# Designing a minibinder against glutaredoxin-2

The surface this binder covers on mitochondrial glutaredoxin-2 centers on a Cys-Pro-Tyr-Cys motif, where a loop runs into a helix. Exposed tyrosines, a proline and a methionine offer nonpolar patches, with charged side chains around them. The 86-residue starting binder meets this surface mainly through a long loop and its second helix.

Target sequence: MGSQESLKKARTLIESEISKNKVQVFSKTYCPYCKMAKDALKAAGIDYNVMELDNRSDGSAIQDVLKEMTGARSVPRVFINGKCIGGGSETKALQVQGKLVQMVNAS

Starting binder: SREELRELLEQLREMRRQMREARRFLRRVRENGNGVEEEDEDAEEHDSLPDIRKYLTAEEIEELIEWLRRWMRRQRRRIRRIRRRL

Structure prediction before any mutation:
Amino acid sequence: MGSQESLKKARTLIESEISKNKVQVFSKTYCPYCKMAKDALKAAGIDYNVMELDNRSDGSAIQDVLKEMTGARSVPRVFINGKCIGGGSETKALQVQGKLVQMVNAS
Amino acid sequence: SREELRELLEQLREMRRQMREARRFLRRVRENGNGVEEEDEDAEEHDSLPDIRKYLTAEEIEELIEWLRRWMRRQRRRIRRIRRRL
């Protein structure tokens, strides 16, 4: 499933999710850094949507497109207001700095 | 299947490795009051525990260790069920 069509479908899905949700996390259920990113968002009181890529047949295609879009294939990939803020380390750093809420509320 | 079993065992082995790293880090925090050591960034993959270590409190590390234990217990139960069917 690495065809041009599967990559186009994955891109459409990603773009839909990040436009529909103020905060979107692409994740895997067993990933400790994914848990840390979610905990940082929760600690800041921020609602987020999550897509667990290990539960999807198109998960690898989604990661390939995330690499093209953001420069990184690894999970977590965290988007706020349609813009990638990075992964688990970046999300936690912003939570510690008290900047997550202001990013979510920016328009 | 036997391939499913192998994949679960490998995931379990990796999580044990990460738990050992987390426990070592926690010990340094408790002994020195600061477990943070500046580390070189290694690769484009940002999944390693050392990258996030800089920002975790001792309590957060303890919570992570317990979460890893619970996850591993669930996988060990699943492995036992698969083995009984084989």

All structures here are computed rather than measured, as is every verdict on whether a mutation helps, harms or leaves binding alone. Each variant is made from, and compared with, the running best, initially the starting binder. Mutations always belong to the binder, and target residues are marked as such.

## Variant 1

Problem: L49 rests against target Y33 and shares a backbone hydrogen bond with it, D51 grazes target S89, and L56 contacts target M36. What does L49N+D51P+L56E do?

Solution: It is predicted to destabilize the complex, and no reliable binding arrangement emerges. Replacing both leucines with polar residues probably removes nonpolar cover, while proline may constrain the loop.

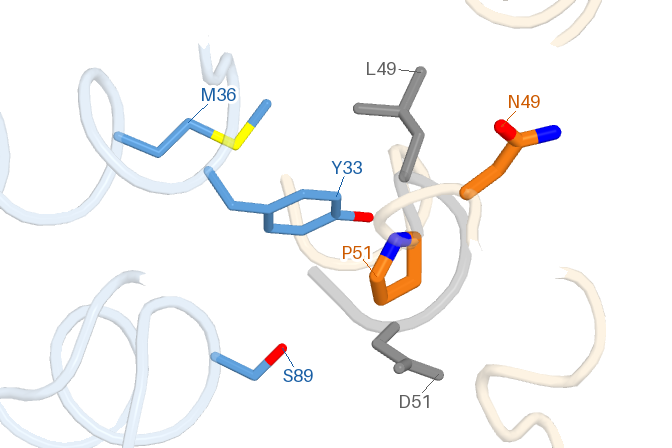
L49N+D51P, with the variant overlaid on the earlier pose, near target Y33, M36 and S89 (old side chains gray, new ones orange, target residues blue). These views use one predicted model apiece and draw its polar contacts as dashes; the text counts only contacts that most of the models share.

## Variant 2

Problem: I52 lies against target Y33, M36, G88 and S89, Y55 against target K92 and A93, and L64 against target P32 and M36. How does I52T+Y55W+L64I fare?

Solution: Predicted binding is weaker, and the binder's placement is uncertain. Even these related side chains change size or branching, which may spoil the fit.

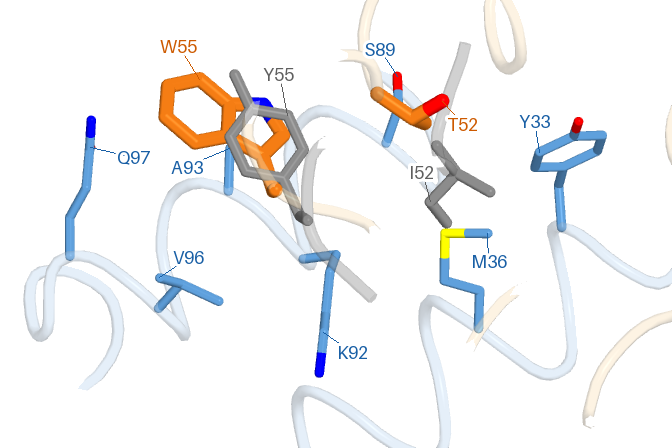
Y55W+I52T near target Y33, M36, S89, K92, A93, V96 and Q97.

## Variant 3

Problem: L49 contacts target Y33, E60 forms a salt bridge with target K92, and L64 touches target P32 and M36. What follows from L49N+E60K+L64Y?

Solution: The combination is predicted to destabilize the complex, leaving no trustworthy model of the interface. A lysine facing target K92 could turn attraction into repulsion, though either leucine replacement may also matter.

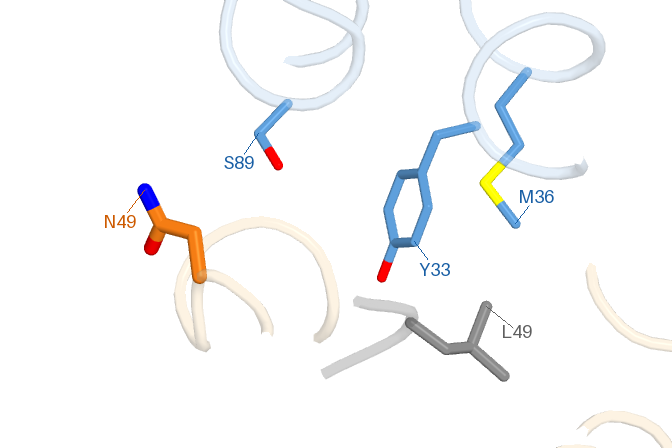
L49N, with the variant overlaid on the earlier pose, near target Y33, M36 and S89.

## Variant 4

Problem: D47 skims target Y33, S74 and V75, while W67 lies against target Y30, C31 and K35. What is the effect of D47N+W67E?

Solution: Predicted binding weakens, with no dependable docking. Glutamate probably cannot replace the broad nonpolar face of tryptophan, but D47N is not tested separately.

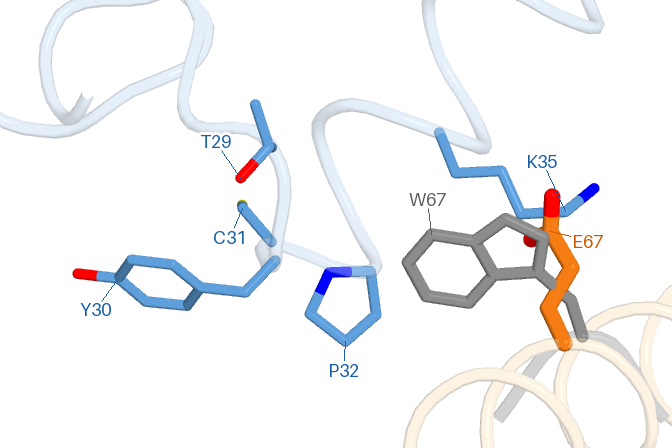
W67E, with the variant overlaid on the earlier pose, near target T29, Y30, C31, P32 and K35.

## Variant 5

Problem: Neither A22, in the first helix, nor H46, in the loop, touches the target consistently. What does A22F+H46F do?

Solution: The pair is predicted to stabilize the complex and becomes the running best. F22 reaches target P32, while F46 has no consistent partner in this model. L64 gains target K35, and S48 loses its backbone hydrogen bond to target Y33. Aromatic rings stack well against proline, so F22 offers a plausible explanation.

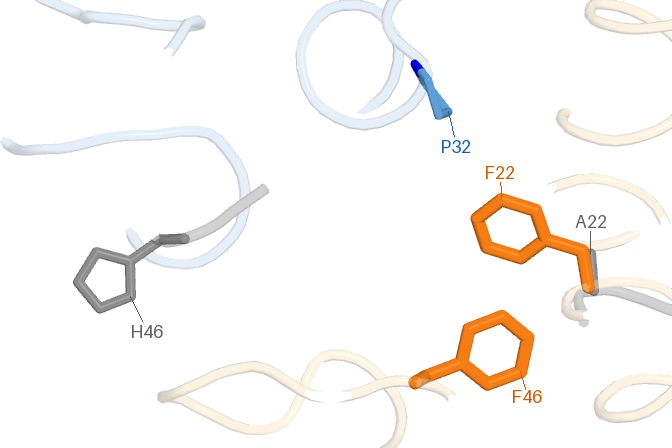
H46F+A22F, with the old binder overlaid on the new pose, near target P32.

## Variant 6

Problem: M15 now contacts target Y30, while E44 and Q75 have no regular partners. How does M15R+E44D+Q75Y compare?

Solution: Predicted binding is much stronger, and all three mutations carry forward. R15 keeps the contact with target Y30, and Y75 and M19 join it, while D44 remains unengaged. W71 gains target T29, and E63 no longer sits near the like-charged target D39. Fuller burial of target Y30 and less repulsion may both contribute.

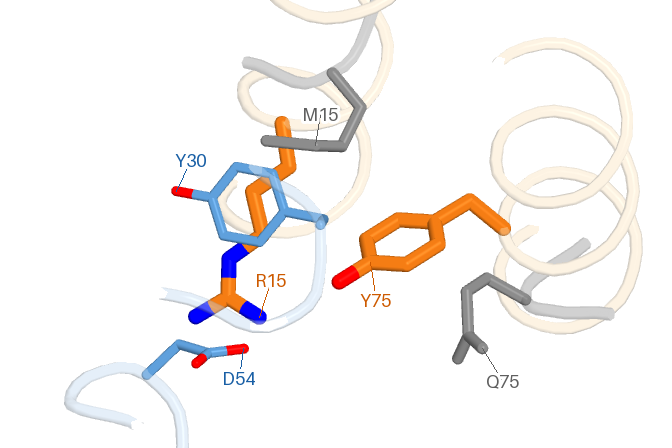
M15R+Q75Y, with the old binder overlaid on the new pose, near target Y30 and D54.

## Variant 7

Problem: In the loop, S48 brushes target Y33 and P50 brushes target S89. What happens with S48P+P50K?

Solution: This variant is predicted to stabilize the complex and takes over as the running best. P48 lightly touches target Y33 and S89, and K50 makes a backbone hydrogen bond with target S89. Q18 gains a hydrogen bond to target Y30 and D44 meets target R73, although Y75 leaves target Y30. Moving the proline may favor a better-fitting loop shape.

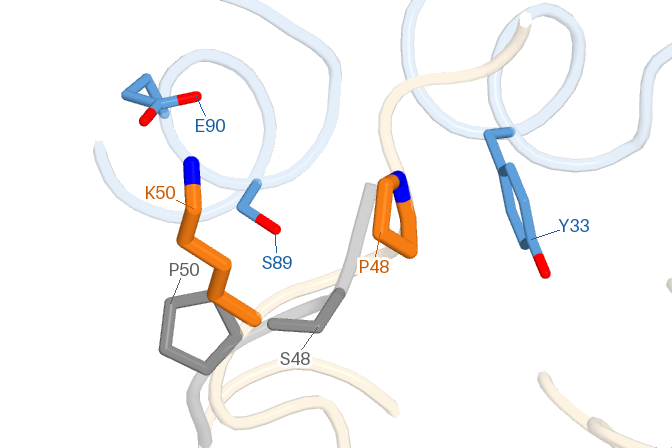
P50K+S48P near target Y33, S89 and E90.

## Variant 8

Problem: E45 now forms salt bridges with target K28 and R73 and hydrogen bonds with target Q63 and the V75 backbone. F46 nestles among target K28, Y30, C31, Y33 and V75, and E60 pairs with target K92. What does E45R+F46D+E60H do?

Solution: Predicted binding is much weaker. The binder repositions, R45 and D46 disengage, and H60 hydrogen-bonds to target D39 instead. Arginine probably suits the basic patch poorly, as does aspartate the largely nonpolar site beside it.

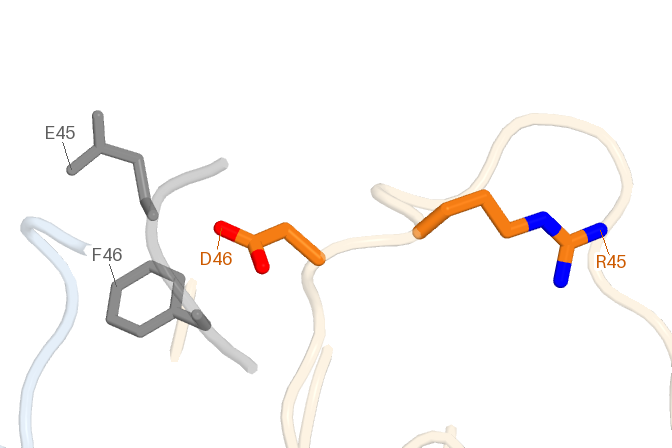
F46D+E45R, with the old binder overlaid on the new pose and no target residue close enough to draw.

## Variant 9

Problem: F46 occupies the site just described. D47 bonds backbone to backbone with target V75 and pairs with target R77, despite the nearby acidic target E90. L64 touches target P32, K35 and M36. How does F46M+D47V+L64Y fare?

Solution: These mutations are predicted to destabilize the complex. M46 contacts target C31, P32 and Y33, V47 touches target S74, and Y64 trades target P32 for a hydrogen bond to target D39. That bond apparently does not offset the lost aromatic fit and the polar links of D47.

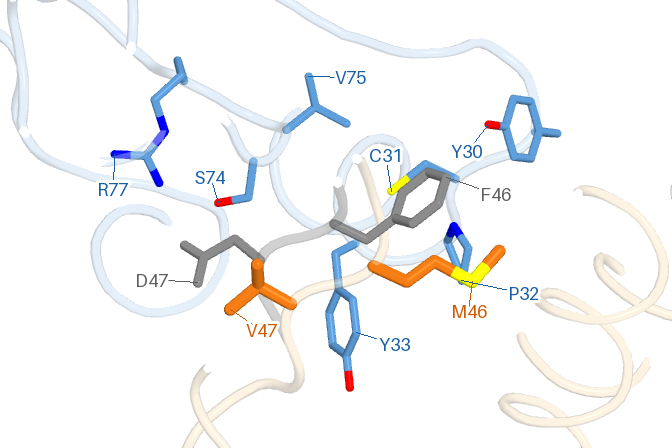
F46M+D47V near target Y30, C31, P32, Y33, S74, V75 and R77.

## Variant 10

Problem: F25 leans on target Y33, whereas R28 has no lasting target contact. What results from F25E+R28H?

Solution: Weaker binding is predicted. Neither new residue engages, and the binder settles differently, losing the Q18 and M19 contacts with target Y30 and a salt bridge between R15 and target D54. This rearrangement may matter more than the missing ring itself.

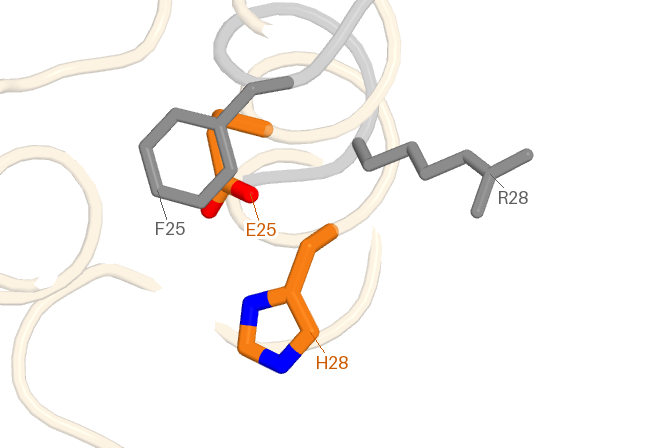
F25E+R28H, with the old binder overlaid on the new pose and no target residue close enough to draw.

## Variant 11

Problem: K50 has its backbone hydrogen bond with target S89, and L64 touches target P32, K35 and M36. What does K50Q+L64H do?

Solution: It is predicted to destabilize the complex greatly. Q50 loses its contact, H64 retains only target K35, and E63 pairs with that lysine but also approaches target D39. Histidine likely covers proline and methionine less well than leucine, although the loop change may share responsibility.

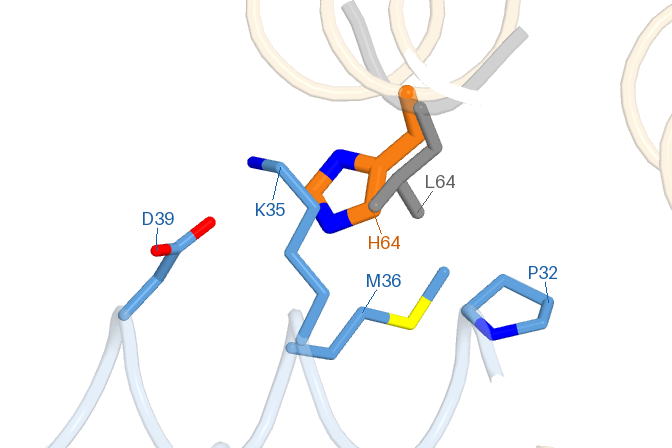
L64H near target P32, K35, M36 and D39.

## Variant 12

Problem: F25 contacts target Y33, and E60 pairs with target K92. How does F25Y+E60N compare?

Solution: Predicted binding falls sharply, and the binder cannot be placed with confidence. Asparagine cannot form the salt bridge, a plausible cause, but the added hydroxyl at position 25 cannot be ruled out.

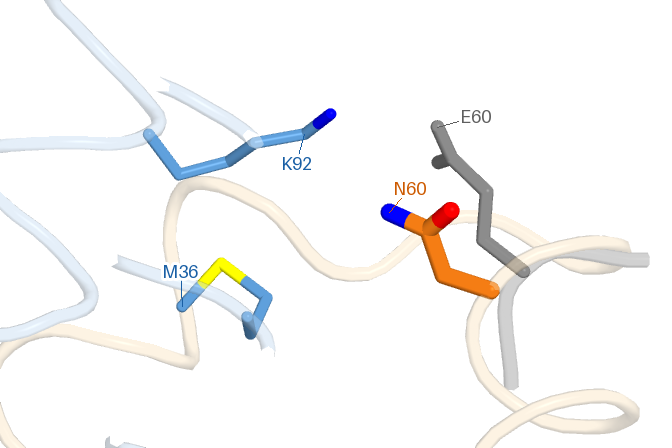
E60N, with the variant overlaid on the earlier pose, near target M36 and K92.

## Variant 13

Problem: R15 lies along target Y30 and engages target D54 through a salt bridge and a hydrogen bond to its backbone. F22 touches target Y30, P32 and Y33. What follows from R15W+F22L?

Solution: Much weaker binding is predicted. The binder moves, W15 keeps only target Y30, and L22 loses touch. Tryptophan lacks the charge to pair with target D54, and leucine is probably too small to span the same rings.

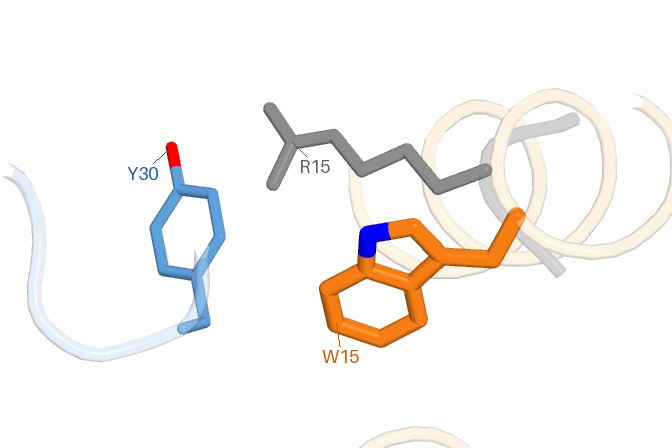
R15W, with the old binder overlaid on the new pose, near target Y30.

## Variant 14

Problem: D44 touches target R73 and bonds backbone to backbone with target S74, while L56 contacts target M36 and K92. What is the effect of D44R+L56Y?

Solution: The pair is predicted to destabilize the complex. Y56 keeps both partners, but R44 disengages, F46 loses target V75, and R15 loses its salt bridge. Repulsion between R44 and target R73 may unsettle the loop.

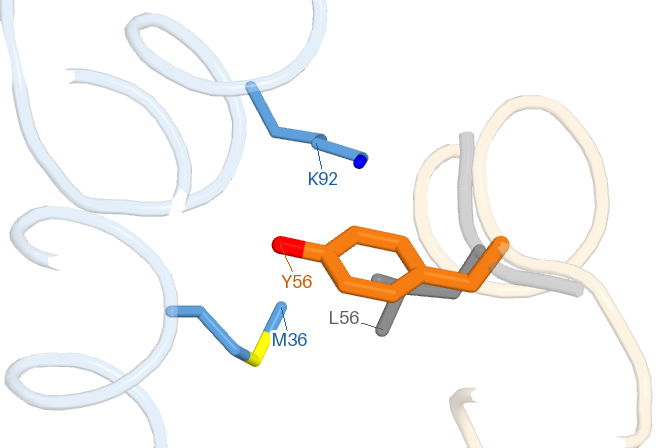
L56Y near target M36 and K92.

## Variant 15

Problem: D47 links to target V75 and R77, L56 touches target M36 and K92, and L68 rests on target P32. What does D47L+L56F+L68F do?

Solution: Predicted binding is far weaker, with no credible docked structure. Leucine cannot pair with target R77, and the larger rings may crowd surfaces that leucines already fit.

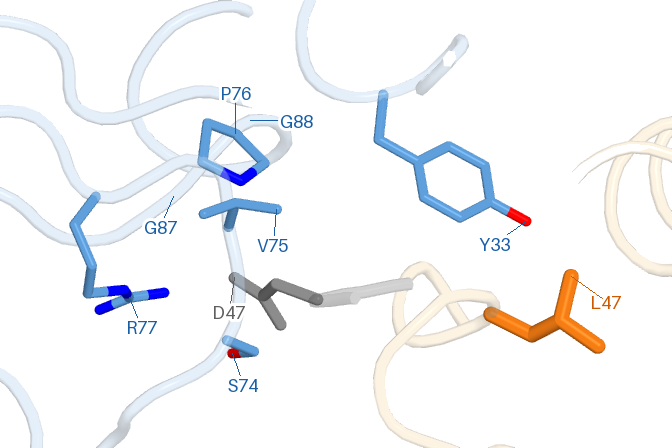
D47L, with the variant overlaid on the earlier pose, near target Y33, S74, V75, P76, R77, G87 and G88.

## Variant 16

Problem: F22 spans target Y30, P32 and Y33, F25 adjoins target Y33, and K50 bonds to target S89. How does F22H+F25V+K50D fare?

Solution: A large destabilization of the complex is predicted, and the binder's position is unresolved. Shrinking both phenylalanines probably uncovers the target's rings, while D50 may bring negative charge near target E90.

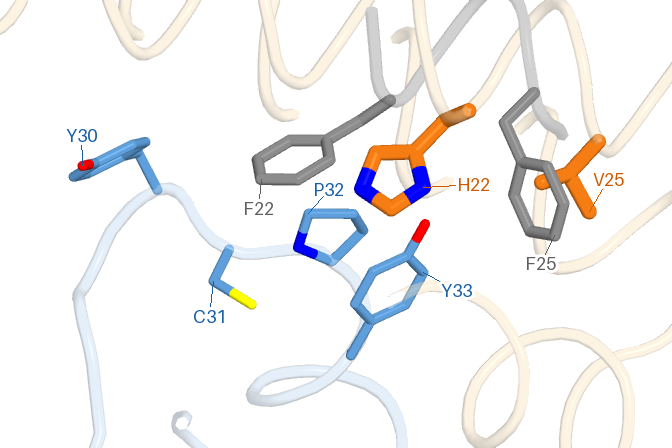
F22H+F25V, with the variant overlaid on the earlier pose, near target Y30, C31, P32 and Y33.

## Variant 17

Problem: R28 in the first helix and D42 and R53 in the loop all lack persistent target contacts. What happens with R28H+D42L+R53A?

Solution: Predicted binding is stronger, making this the running best. None of the new residues engages the target, and D44 loses its backbone bond with target S74. The contacts do not explain the gain.

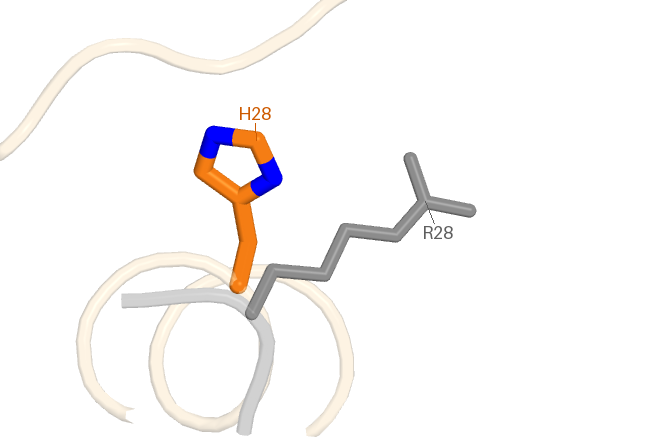
R28H, with no target residue close enough to draw.

## Variant 18

Problem: F25 lies against target Y33, while N34 and D51 have no regular partners. What does F25E+N34E+D51N do?

Solution: Predicted binding is essentially unchanged, so the running best stays. E25 hydrogen-bonds to target Y33, E34 remains free, and N51 grazes target S89. L26 gains target Y33 as F46 loses it, and D47 gains target S74 and P76. Unlike in variant 10, glutamate finds a partner, suggesting that its effect depends on the surrounding sequence.

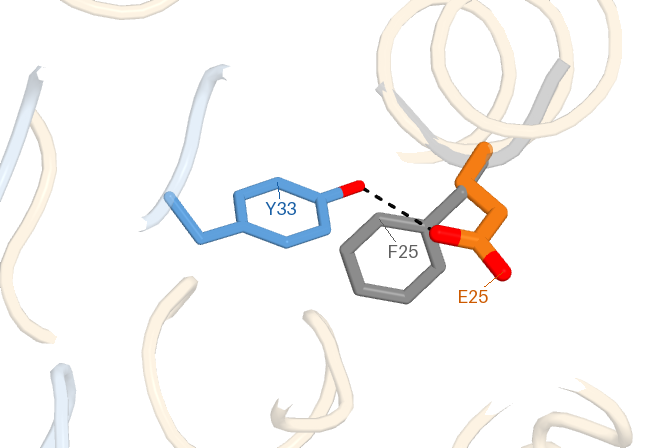
F25E near target Y33.

## The overall best design

Variant 17 is the overall best, with a confidently modelled interface and much stronger predicted binding than the start. It carries M15R+A22F+R28H+D42L+E44D+H46F+S48P+P50K+R53A+Q75Y.

Final binder: SREELRELLEQLRERRRQMREFRRFLRHVRENGNGVEEEDELADEFDPLKDIAKYLTAEEIEELIEWLRRWMRRYRRRIRRIRRRL

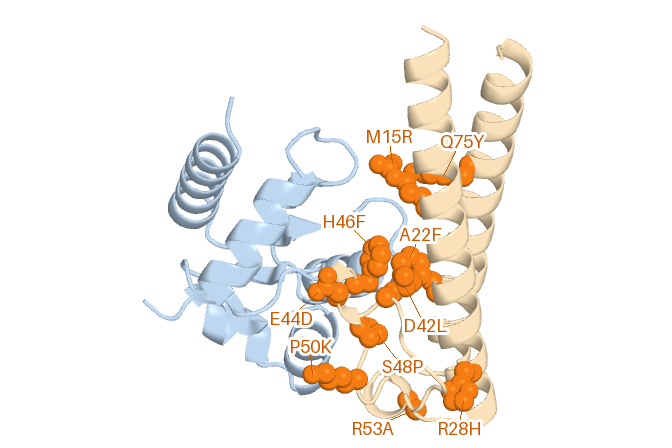
The whole final complex, with the target pale blue, the binder pale orange and side chains that differ from the start as orange spheres.

## What this target wants from a binder

The predictions favor aromatic and nonpolar cover over target Y30 through Y33, supplied chiefly by binder F22, F46 and W67, with M19, L68 and W71 alongside. Leucines at binder positions 49, 56 and 64 suit target M36. Binder F25 covers target Y33, though a hydrogen-bonding glutamate can serve in one setting.

Around this core, the models favor complementary charges: binder D44, E45 and D47 toward target K28, R73 and R77, binder E60 toward target K92, and binder R15 toward target D54. They also favor a loop with P48 and K50, whose shape allows backbone hydrogen bonds to target V75 and S89.

The predictions argue against shrinking the central aromatics, making the contacting leucines polar or bulkier, and removing or reversing the paired charges. Because every variant combines mutations, these preferences are inferences from groups of changes.